# A minibinder for a Clostridium ComF family protein

The target is a ComF family protein from Clostridium.

Target sequence: MRYIIKYLINCLLEIIYPSCTNCLNCGVEESEYFLCDQCKTQLKYVGEPFLLDNNKCYSIVYYNHMIKKLVSEFKYKKNFNVGEFFSHLLYRKVVDEKIDFDYITYIPMNKSALKKREFNQCEYLAKKLSEKTGKEVIQILGKREGVKEQKTLCKSERLENIKDAFYIEINDLYLENKRILLLDDVVTSGATLLSSTKILKKYYNIDVFLLTVVKSSI

Starting binder: MSPADREIVKAGIAILQRAADFMRGINARNLEMYEAHMARFRARIAAGEISEDDLPEYEPDDPTETEVAREAHNNEKNEQRLVGARALLDQ

Predicted complex (target, then binder):
């Protein structure tokens, strides 16, 4: 009788809180850790950090068809199970690399983009990483609304427009000699990370470490 | 198994059946909400309210088959659990 009751209780717990679910990629095979064994073989890990203007950038996986699909699921289709997977990858990277930081910040969205997408994926990941590390998230950066069409801008306006994509949203922080982890979901050329790091270091005397889930190009 | 023990096991199975039926309803609602979100999102793209410049990494595939498979898998696993639980009455 004791074993039968334990069996029934375990069945109830598995109905409400299943320990294995479908693979995030294929949707068919069971997995304990987000992806089934077959789909896990498509993960291509980035081995070494790289430099963006003398700032270390850590990335976790290379861009491929599966990762593009998962990024799309997270960003546009609100698949927060993918968000949990990406946050797990970020946390493991922080631990394995022993990245030492005081605060987490993230690449912002402008107001119109946030309205269209309905959430900031970098904010979501930052909050999840904060829960795992105990480090505070601060929204230091803002992003300006889209620029006027380039064909209507003069040369000086185009240069200023590119330079001024980001601004300091919160300007009364005491961050002297603090270490800031700046999150983005995907790095391509690194232009977003470079621009945002430049404005951060122009305004605050800080060290910046860069962390992304996905590396799309060198 | 005693008649009293058998009634306890039957009550436990009834609880499992109610939990599985409840989760089937939740899973169906989650799929409906997902499909509604995707329909709204596609309509906003078609209306020009969201441009391609706003959509880096977007895959214009149909994710509904994957989400239907997830729902079917979850429901099938729960039915298997119920089959296993009912088999206890044969012992």
């Amino acid at each position: 009788m004791r074993y039968i009751i334990k069996y029934l209780i375990n069945c109830l717990l598995e109905i409400i809180y299943p320990s294995c679910t479908n693979c995030l990629n294929c949707g068919v095979e069971e997995s304990e850790y987000f992806l089934c064994d077959q789909c896990k073989t498509q993960l291509k890990y980035v081995g070494e950090p790289f430099l963006l203007d003398n700032n270390k950038c850590y990335s976790i996986v290379y861009y491929n068809h599966m990762i593009k699909k998962l990024v799309s699921e997270f960003k546009y289709k609100k698949n927060f199970n993918v968000g949990e997977f990406f946050s797990h990858l970020l946390y493991r990277k922080v631990v394995d690399e022993k990245i030492d930081f005081d605060y987490i910040t993230y690449i912002p969205m402008n107001k119109s983009a946030l309205k269209k997408r309905e959430f900031n994926q970098c904010e979501y990941l930052a909050k999840k990483l904060s829960e795992k590390t105990g480090k505070e998230v601060i929204q230091i950066l803002g992003k300006r609304e889209g620029v006027k069409e380039q064909k209507t801008l003069c040369k000086s306006e185009r240069l200023e427009n590119i330079k001024d994509a980001f601004y300091i949203e919160i300007n009364d922080l005491y961050l002297e000699n603090k270490r800031i982890l700046l999150l983005d979901d995907v790095v391509t050329s690194g232009a977003t990370l470079l621009s945002s790091t430049k404005i951060l270091k122009k305004y605050y005397n800080i060290d910046v470490f860069l962390l992304t889930v996905v590396k799309s190009s060198i | 198994m005693s008649p009293a023990d058998r009634e306890i096991v039957k009550a436990g199975i009834a609880i499992l059946q109610r939990a599985a039926d409840f989760m089937r309803g939740i899973n169906a609602r989650n799929l409906e909400m997902y499909e509604a979100h995707m329909a709204r999102f596609r309509a906003r793209i078609a209306a020009g309210e969201i441009s391609e410049d706003d959509l880096p990494e977007y895959e214009p595939d149909d994710p509904t088959e994957t989400e239907v498979a997830r729902e079917a898998h979850n429901n099938e696993k729960n039915e298997q659990r119920l089959v296993g639980a009912r088999a206890l009455l044969d012992q």

All structures here are predictions, and every effect on binding is computed from them rather than measured.

## The binder loop near target Lys77

The first design swaps binder Glu59 to Ser, at a loop position whose backbone hydrogen-bonds to target Lys77. Predicted affinity rises, making this the current lead. Ser59 only grazes Lys77, but the binder shifts: Glu52 and Asp54 gain backbone hydrogen bonds to target Lys68, and Leu55 packs against it. A smaller side chain may let the loop settle differently.

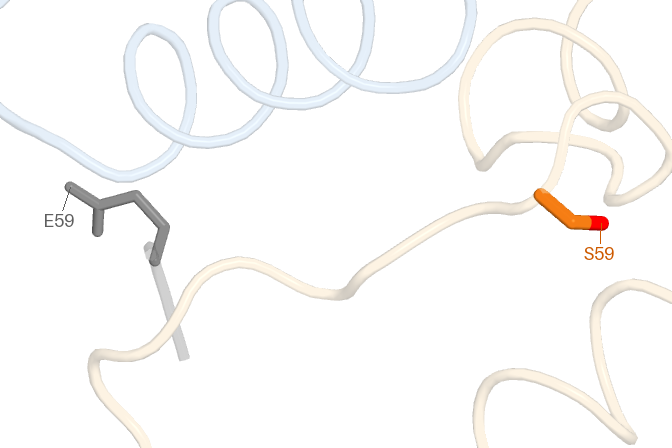
Glu59 to Ser, with the old binder overlaid on the new pose; close-ups show old side chains gray, new ones orange and target residues, when near enough, blue. Here and below, any dashes link polar atoms that lie close in one sampled model; a bond that most other predictions lack is treated as absent in the text.

Next come Pro56 to Asp and Tyr58 to Leu. The proline's backbone hydrogen-bonds to target Ser72, and the tyrosine rests on Ser72 and Lys77. The pair comes out ahead in the prediction and becomes the current lead. Those contacts persist, while binder Asp53 adds a backbone hydrogen bond to target Tyr63 and binder Glu57 a salt bridge to target Lys151. The loop may be better seated, though neither swap can be credited alone.

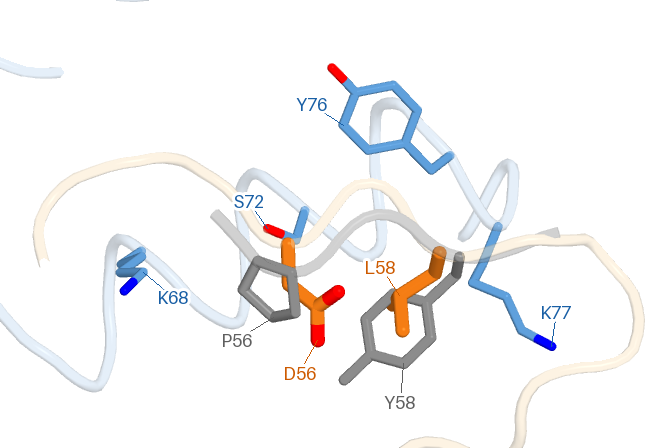
Pro56 to Asp and Tyr58 to Leu, with target Lys68, Ser72, Tyr76 and Lys77.

Binder Leu58 to Lys revisits the side chain lying on target Ser72 and Lys77. The modelled interaction gets weaker. Lys58 keeps only the Lys77 contact, and binder Leu55 leaves target Tyr63. A positive charge beside a target lysine is probably a poor fit, even though binder Glu67 now pairs with that lysine.

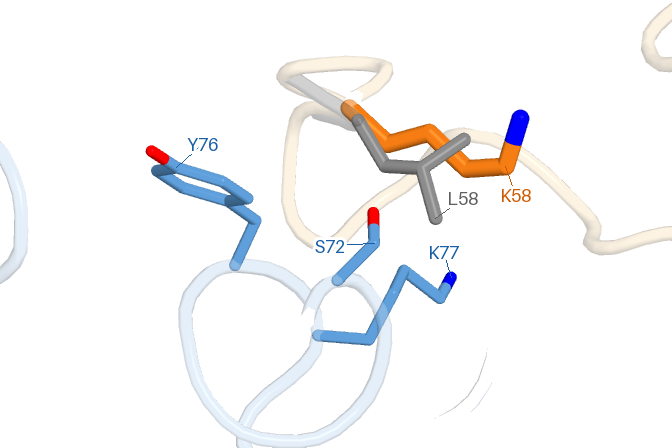
Leu58 to Lys, with target Ser72, Tyr76 and Lys77.

## The two helices and their connecting loop

Binder Ile8 to Met, at a first-helix contact with target Met1, is combined with Lys77 to Glu, at a second-helix position without a steady partner. Predicted affinity is essentially unchanged, so the current lead stays. Met8 also reaches target Ile5, to no evident benefit, and binder Glu77 finds no partner either.

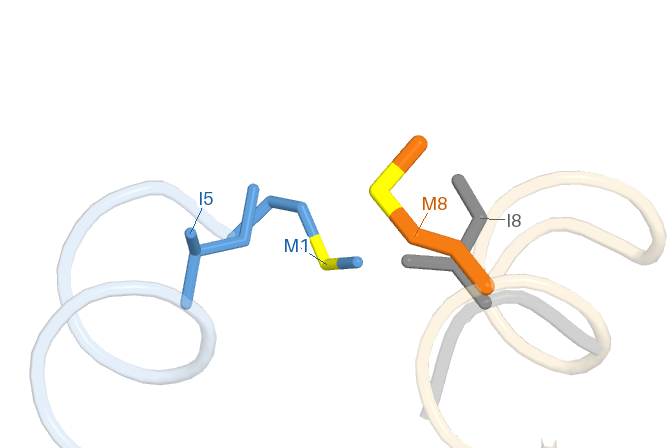
Ile8 to Met, with target Met1 and Ile5.

The next design swaps binder Ala19 to Glu, Leu55 to Ile and Asp56 to Asn. Ala19 brushes target Leu12 and Ile15, Leu55 packs among Tyr63, Lys68, Val71 and Lys75, and the Asp56 backbone bonds to Ser72. The combination is computed to be unfavorable and is dropped. Asn56 keeps its bond, Ile55 trades Lys75 for Ser72 and Tyr76, and Glu19 presses on Leu12. Binder Met23 loses target Ile15, and the Lys151 salt bridge goes. A carboxylate on a hydrophobic patch is one plausible cost.

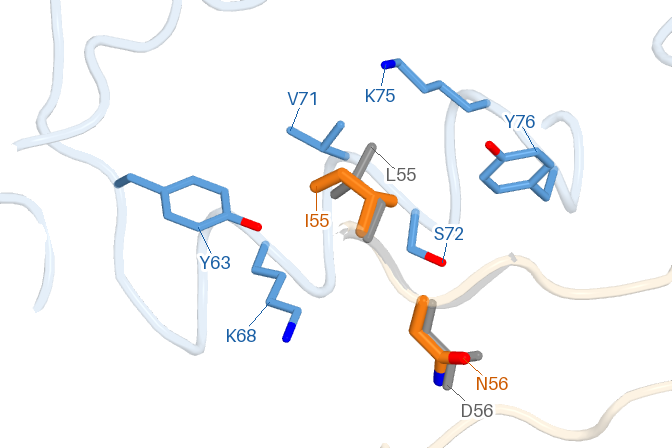
Leu55 to Ile and Asp56 to Asn, with target Tyr63, Lys68, Val71, Ser72, Lys75 and Tyr76.

Binder Asn75 to Asp alters a second-helix residue with no lasting target contact. The prediction hardly moves. Asp75 likewise stays unengaged, which probably explains the indifference, although binder Ile8 slips off target Met1.

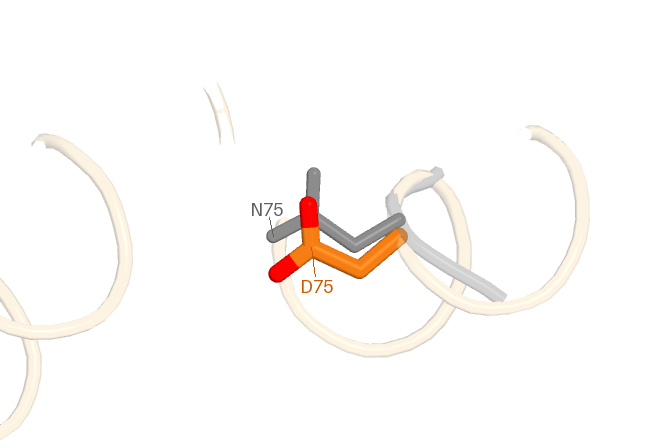
Asn75 to Asp, with no target residue near enough to draw.

Binder Glu57 to Val accompanies Thr66 to Tyr. Glu57 lies on target Tyr76 and pairs with Lys151; Thr66, in the second helix, hydrogen-bonds to target Lys69 and the Asn25 backbone. Predicted affinity falls. Val57 retains only Tyr76, while Tyr66 spreads over target Leu24, Cys26, Gly27 and Glu73, and binder Glu67 nears the like-charged Glu73 while pairing with target Lys77. The added packing apparently cannot replace the lost polar contacts.

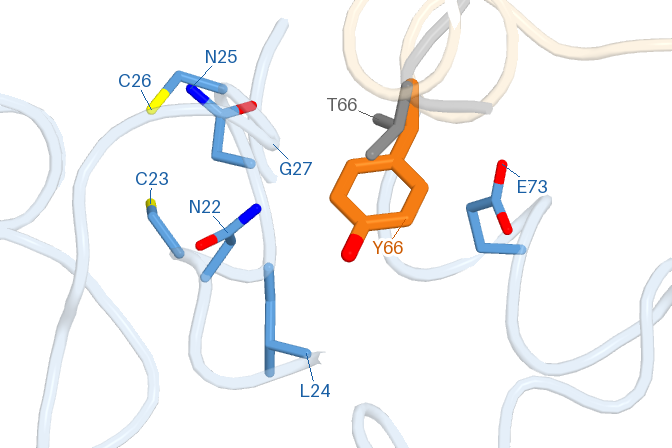
Thr66 to Tyr, with target Asn22 through Gly27 and Glu73.

Another design pairs binder Ala19 to Ser, at the edge of target Leu12 and Ile15, with Leu58 to Asp, on target Ser72 and Lys77. It comes out behind in the prediction. Ser19 touches as lightly as alanine did, but Asp58 abandons both partners and merely skims target Tyr76. Since lysine also fared poorly, position 58 may need nonpolar bulk more than either charge.

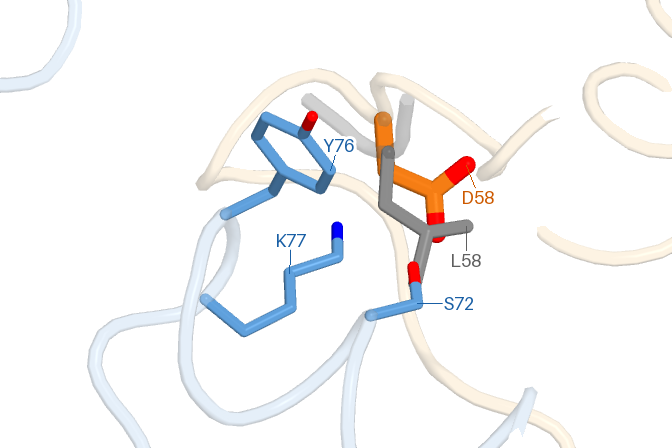
Leu58 to Asp, with target Ser72, Tyr76 and Lys77.

Binder Ile13 to Val, Glu57 to Asp and Glu65 to Asp each remove one carbon. Ile13 grazes target Leu8, Glu57 contacts Tyr76 and Lys151, and Glu65, in the second helix, forms a salt bridge with Lys69. Predicted affinity is much lower. Val13 and Asp65 have no steady partners, and Asp57 only brushes target Tyr63, Lys68 and Ser72. Both acids keep their charge but lose their salt bridges, suggesting that reach matters.

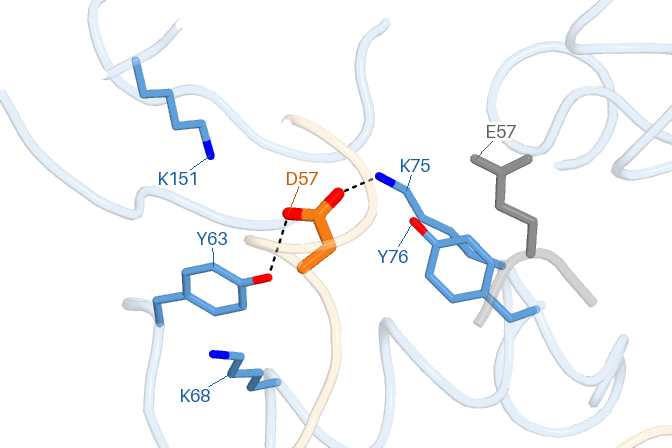
Glu57 to Asp, with the old binder overlaid on the new pose, and target Tyr63, Lys68, Lys75, Tyr76 and Lys151.

Binder Asp5 to Glu, Asp62 to Glu and Glu65 to Pro change residues that respectively touch target Met1, bond through the backbone to Lys77, and pair with Lys69. The modelled interaction weakens. Glu5 and Glu62 preserve their contacts, whereas Pro65 leans on Lys69 without a charge to offer. That missing salt bridge is a likely cost, though binder Ile8 and Leu58 also lose some packing.

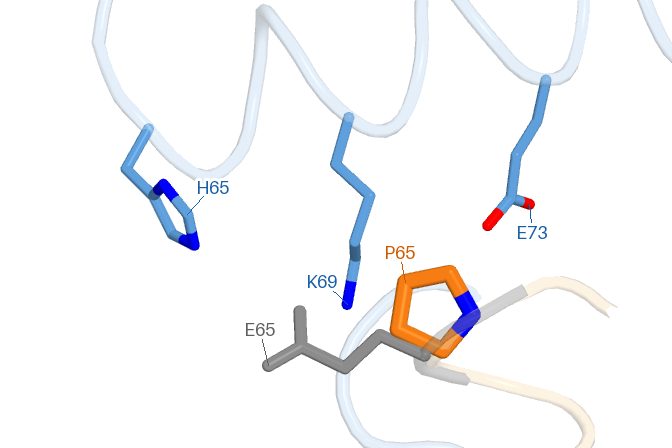
Glu65 to Pro, with target His65, Lys69 and Glu73.

Binder Ile13 to Val now appears alone, at its glancing contact with target Leu8. Predicted affinity stays about level. Val13 still grazes Leu8, so the earlier large drop more likely came from the shortened acids. The bridge from binder Glu57 to target Lys151 disappears here without penalty, which casts more suspicion on position 65.

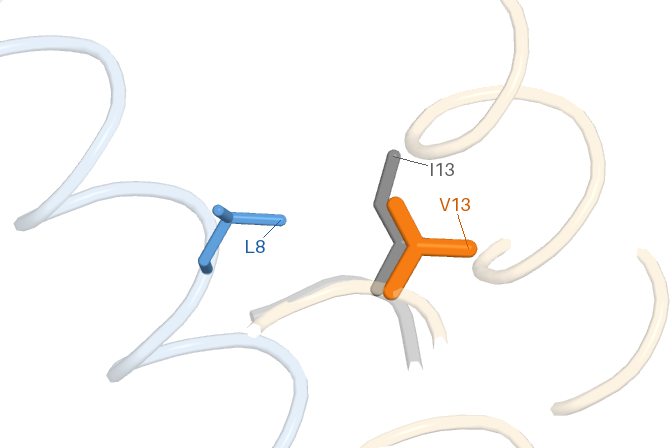
Ile13 to Val, with target Leu8.

Binder Val9 to Phe and Glu65 to Trp put aromatic rings where the old residues meet target Met1 and Lys69, respectively. This is computed to be unfavorable, and the current lead stands. Phe9 packs on target Ile4, Tyr7 and Leu8, but Trp65 makes no steady contact, and binder Arg81 loses target Cys11. Again, losing the Lys69 salt bridge may outweigh gains elsewhere.

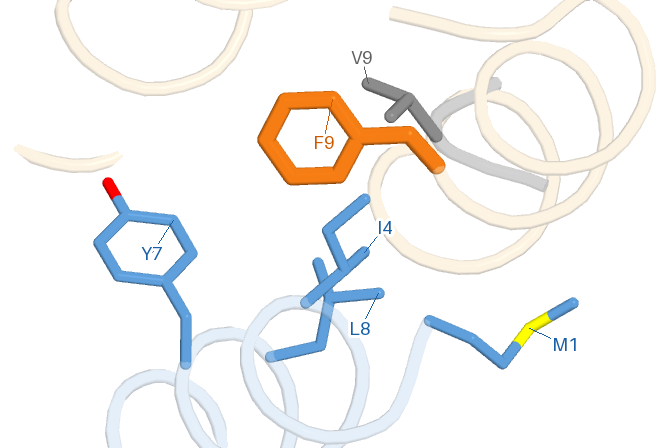
Val9 to Phe, with target Met1, Ile4, Tyr7 and Leu8.

## The loop along target Tyr63 to Lys77

The following design swaps binder Arg29 to Glu, Phe41 to Arg and Asp53 to Met. In the first helix, Arg29 has no steady partner and Phe41 skims target Lys68; in the loop, the Asp53 backbone bonds to target Tyr63. Predicted affinity is higher, and this becomes the current lead. Met53 keeps the bond and adds packing on target Tyr63, Asn64 and His65. Glu29 remains unengaged, Arg41 sits near the like-charged Lys68, and binder Asp54 and Leu58 lose Lys68 and Ser72, respectively. The methionine's packing could explain the gain, but it is not tested separately.

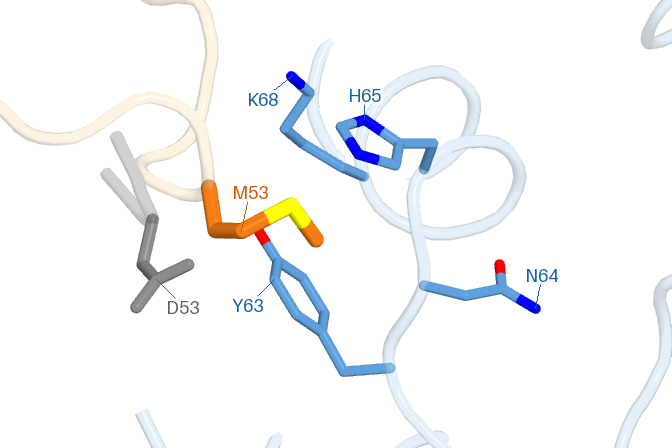
Asp53 to Met, with target Tyr63, Asn64, His65 and Lys68.

Binder Met53 to Phe, on that Tyr63 to His65 patch of the target, comes with Asp62 to His, whose backbone bonds to target Lys77. The modelled interaction is about as strong, and the swaps are not kept. Both backbone bonds survive, Phe53 loses the packing, and binder Leu58 gains target Ser72 and Glu73. Either these changes offset each other or the methionine's packing matters less than it appears to.

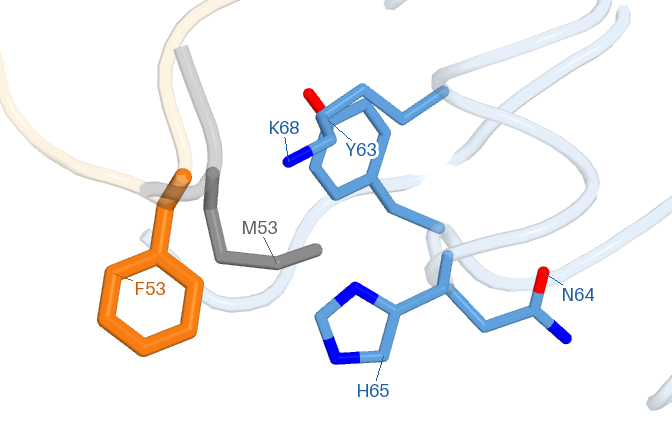
Met53 to Phe, with target Tyr63, Asn64, His65 and Lys68.

Binder Glu52 to Met replaces a loop residue that rests on target His65 and bonds through its backbone to Lys68. Predicted affinity holds steady. Met52 gives up His65 but keeps the bond, suggesting that the side chain contributes little.

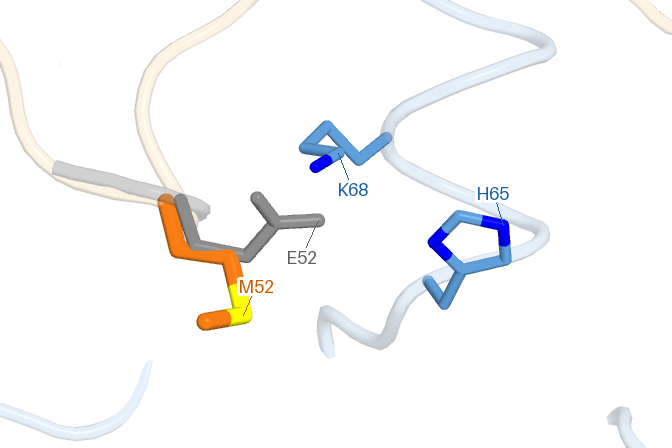
Glu52 to Met, with target His65 and Lys68.

Binder Ser59 to Gly removes a side chain in faint contact with target Lys77. The design is computed to be neutral. Gly59 makes a backbone hydrogen bond to Lys77; its parity with serine suggests that smallness matters more here than the hydroxyl.

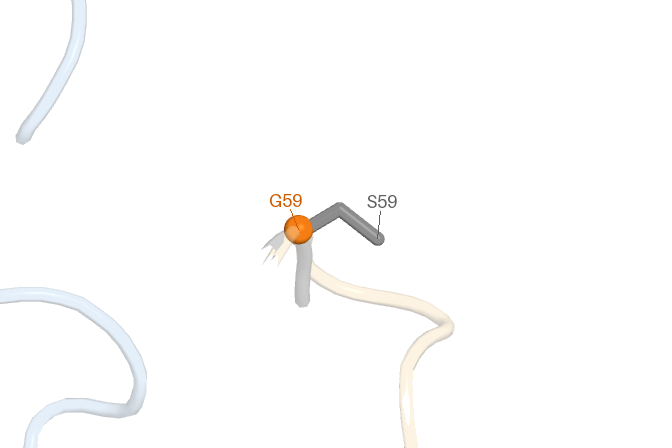
Ser59 to Gly, with no target residue near enough to draw.

Binder Glu52 to Val puts a branched side chain at the contact with target His65 and Lys68. It comes out even in the prediction. Like methionine, valine retains only the backbone bond to Lys68, so this position seems to work through its main chain.

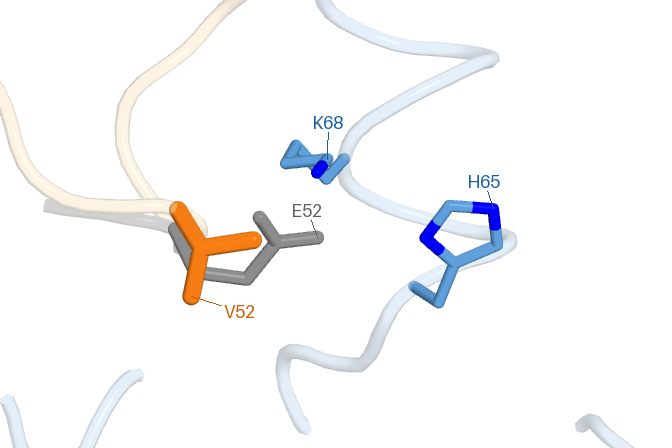
Glu52 to Val, with target His65 and Lys68.

## The whole interface

The best design overall carries Arg29 to Glu, Phe41 to Arg, Asp53 to Met, Pro56 to Asp, Tyr58 to Leu and Glu59 to Ser. Its predicted affinity is far higher than the starting binder's, and its interface is modelled with confidence.

Final binder: MSPADREIVKAGIAILQRAADFMRGINAENLEMYEAHMARRRARIAAGEISEMDLDELSPDDPTETEVAREAHNNEKNEQRLVGARALLDQ

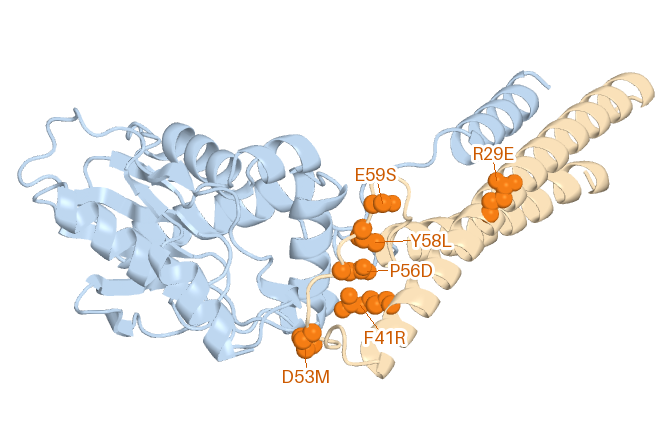
The final complex, with the target pale blue, the binder pale orange and side chains that differ from the start as orange spheres.

The predictions favor a binder loop lying along target Tyr63 to Lys77, held by backbone hydrogen bonds from positions 52, 53, 56, 60 and 62. Binder Leu55 supplies nonpolar packing among target Tyr63, Val71 and Tyr76. Position 58 suits leucine, 59 a small residue, and 53 methionine or phenylalanine, while 52 is tolerant.

In the binder's second helix, the predictions favor glutamate at 65 to reach target Lys69 and threonine at 66 for hydrogen bonding, although both were only changed alongside other residues. Binder Arg81 pairs with target Glu14, and binder Ile15, Leu16 and Met23 cover the hydrophobic patch of target Cys11, Leu12 and Ile15; these positions were never varied.

The clearest thing to avoid is lysine at binder position 58. Evidence from combined swaps also argues against aspartate there, polar residues at 19, shortening the glutamates at 57 and 65, and trading polar contacts for aromatic bulk.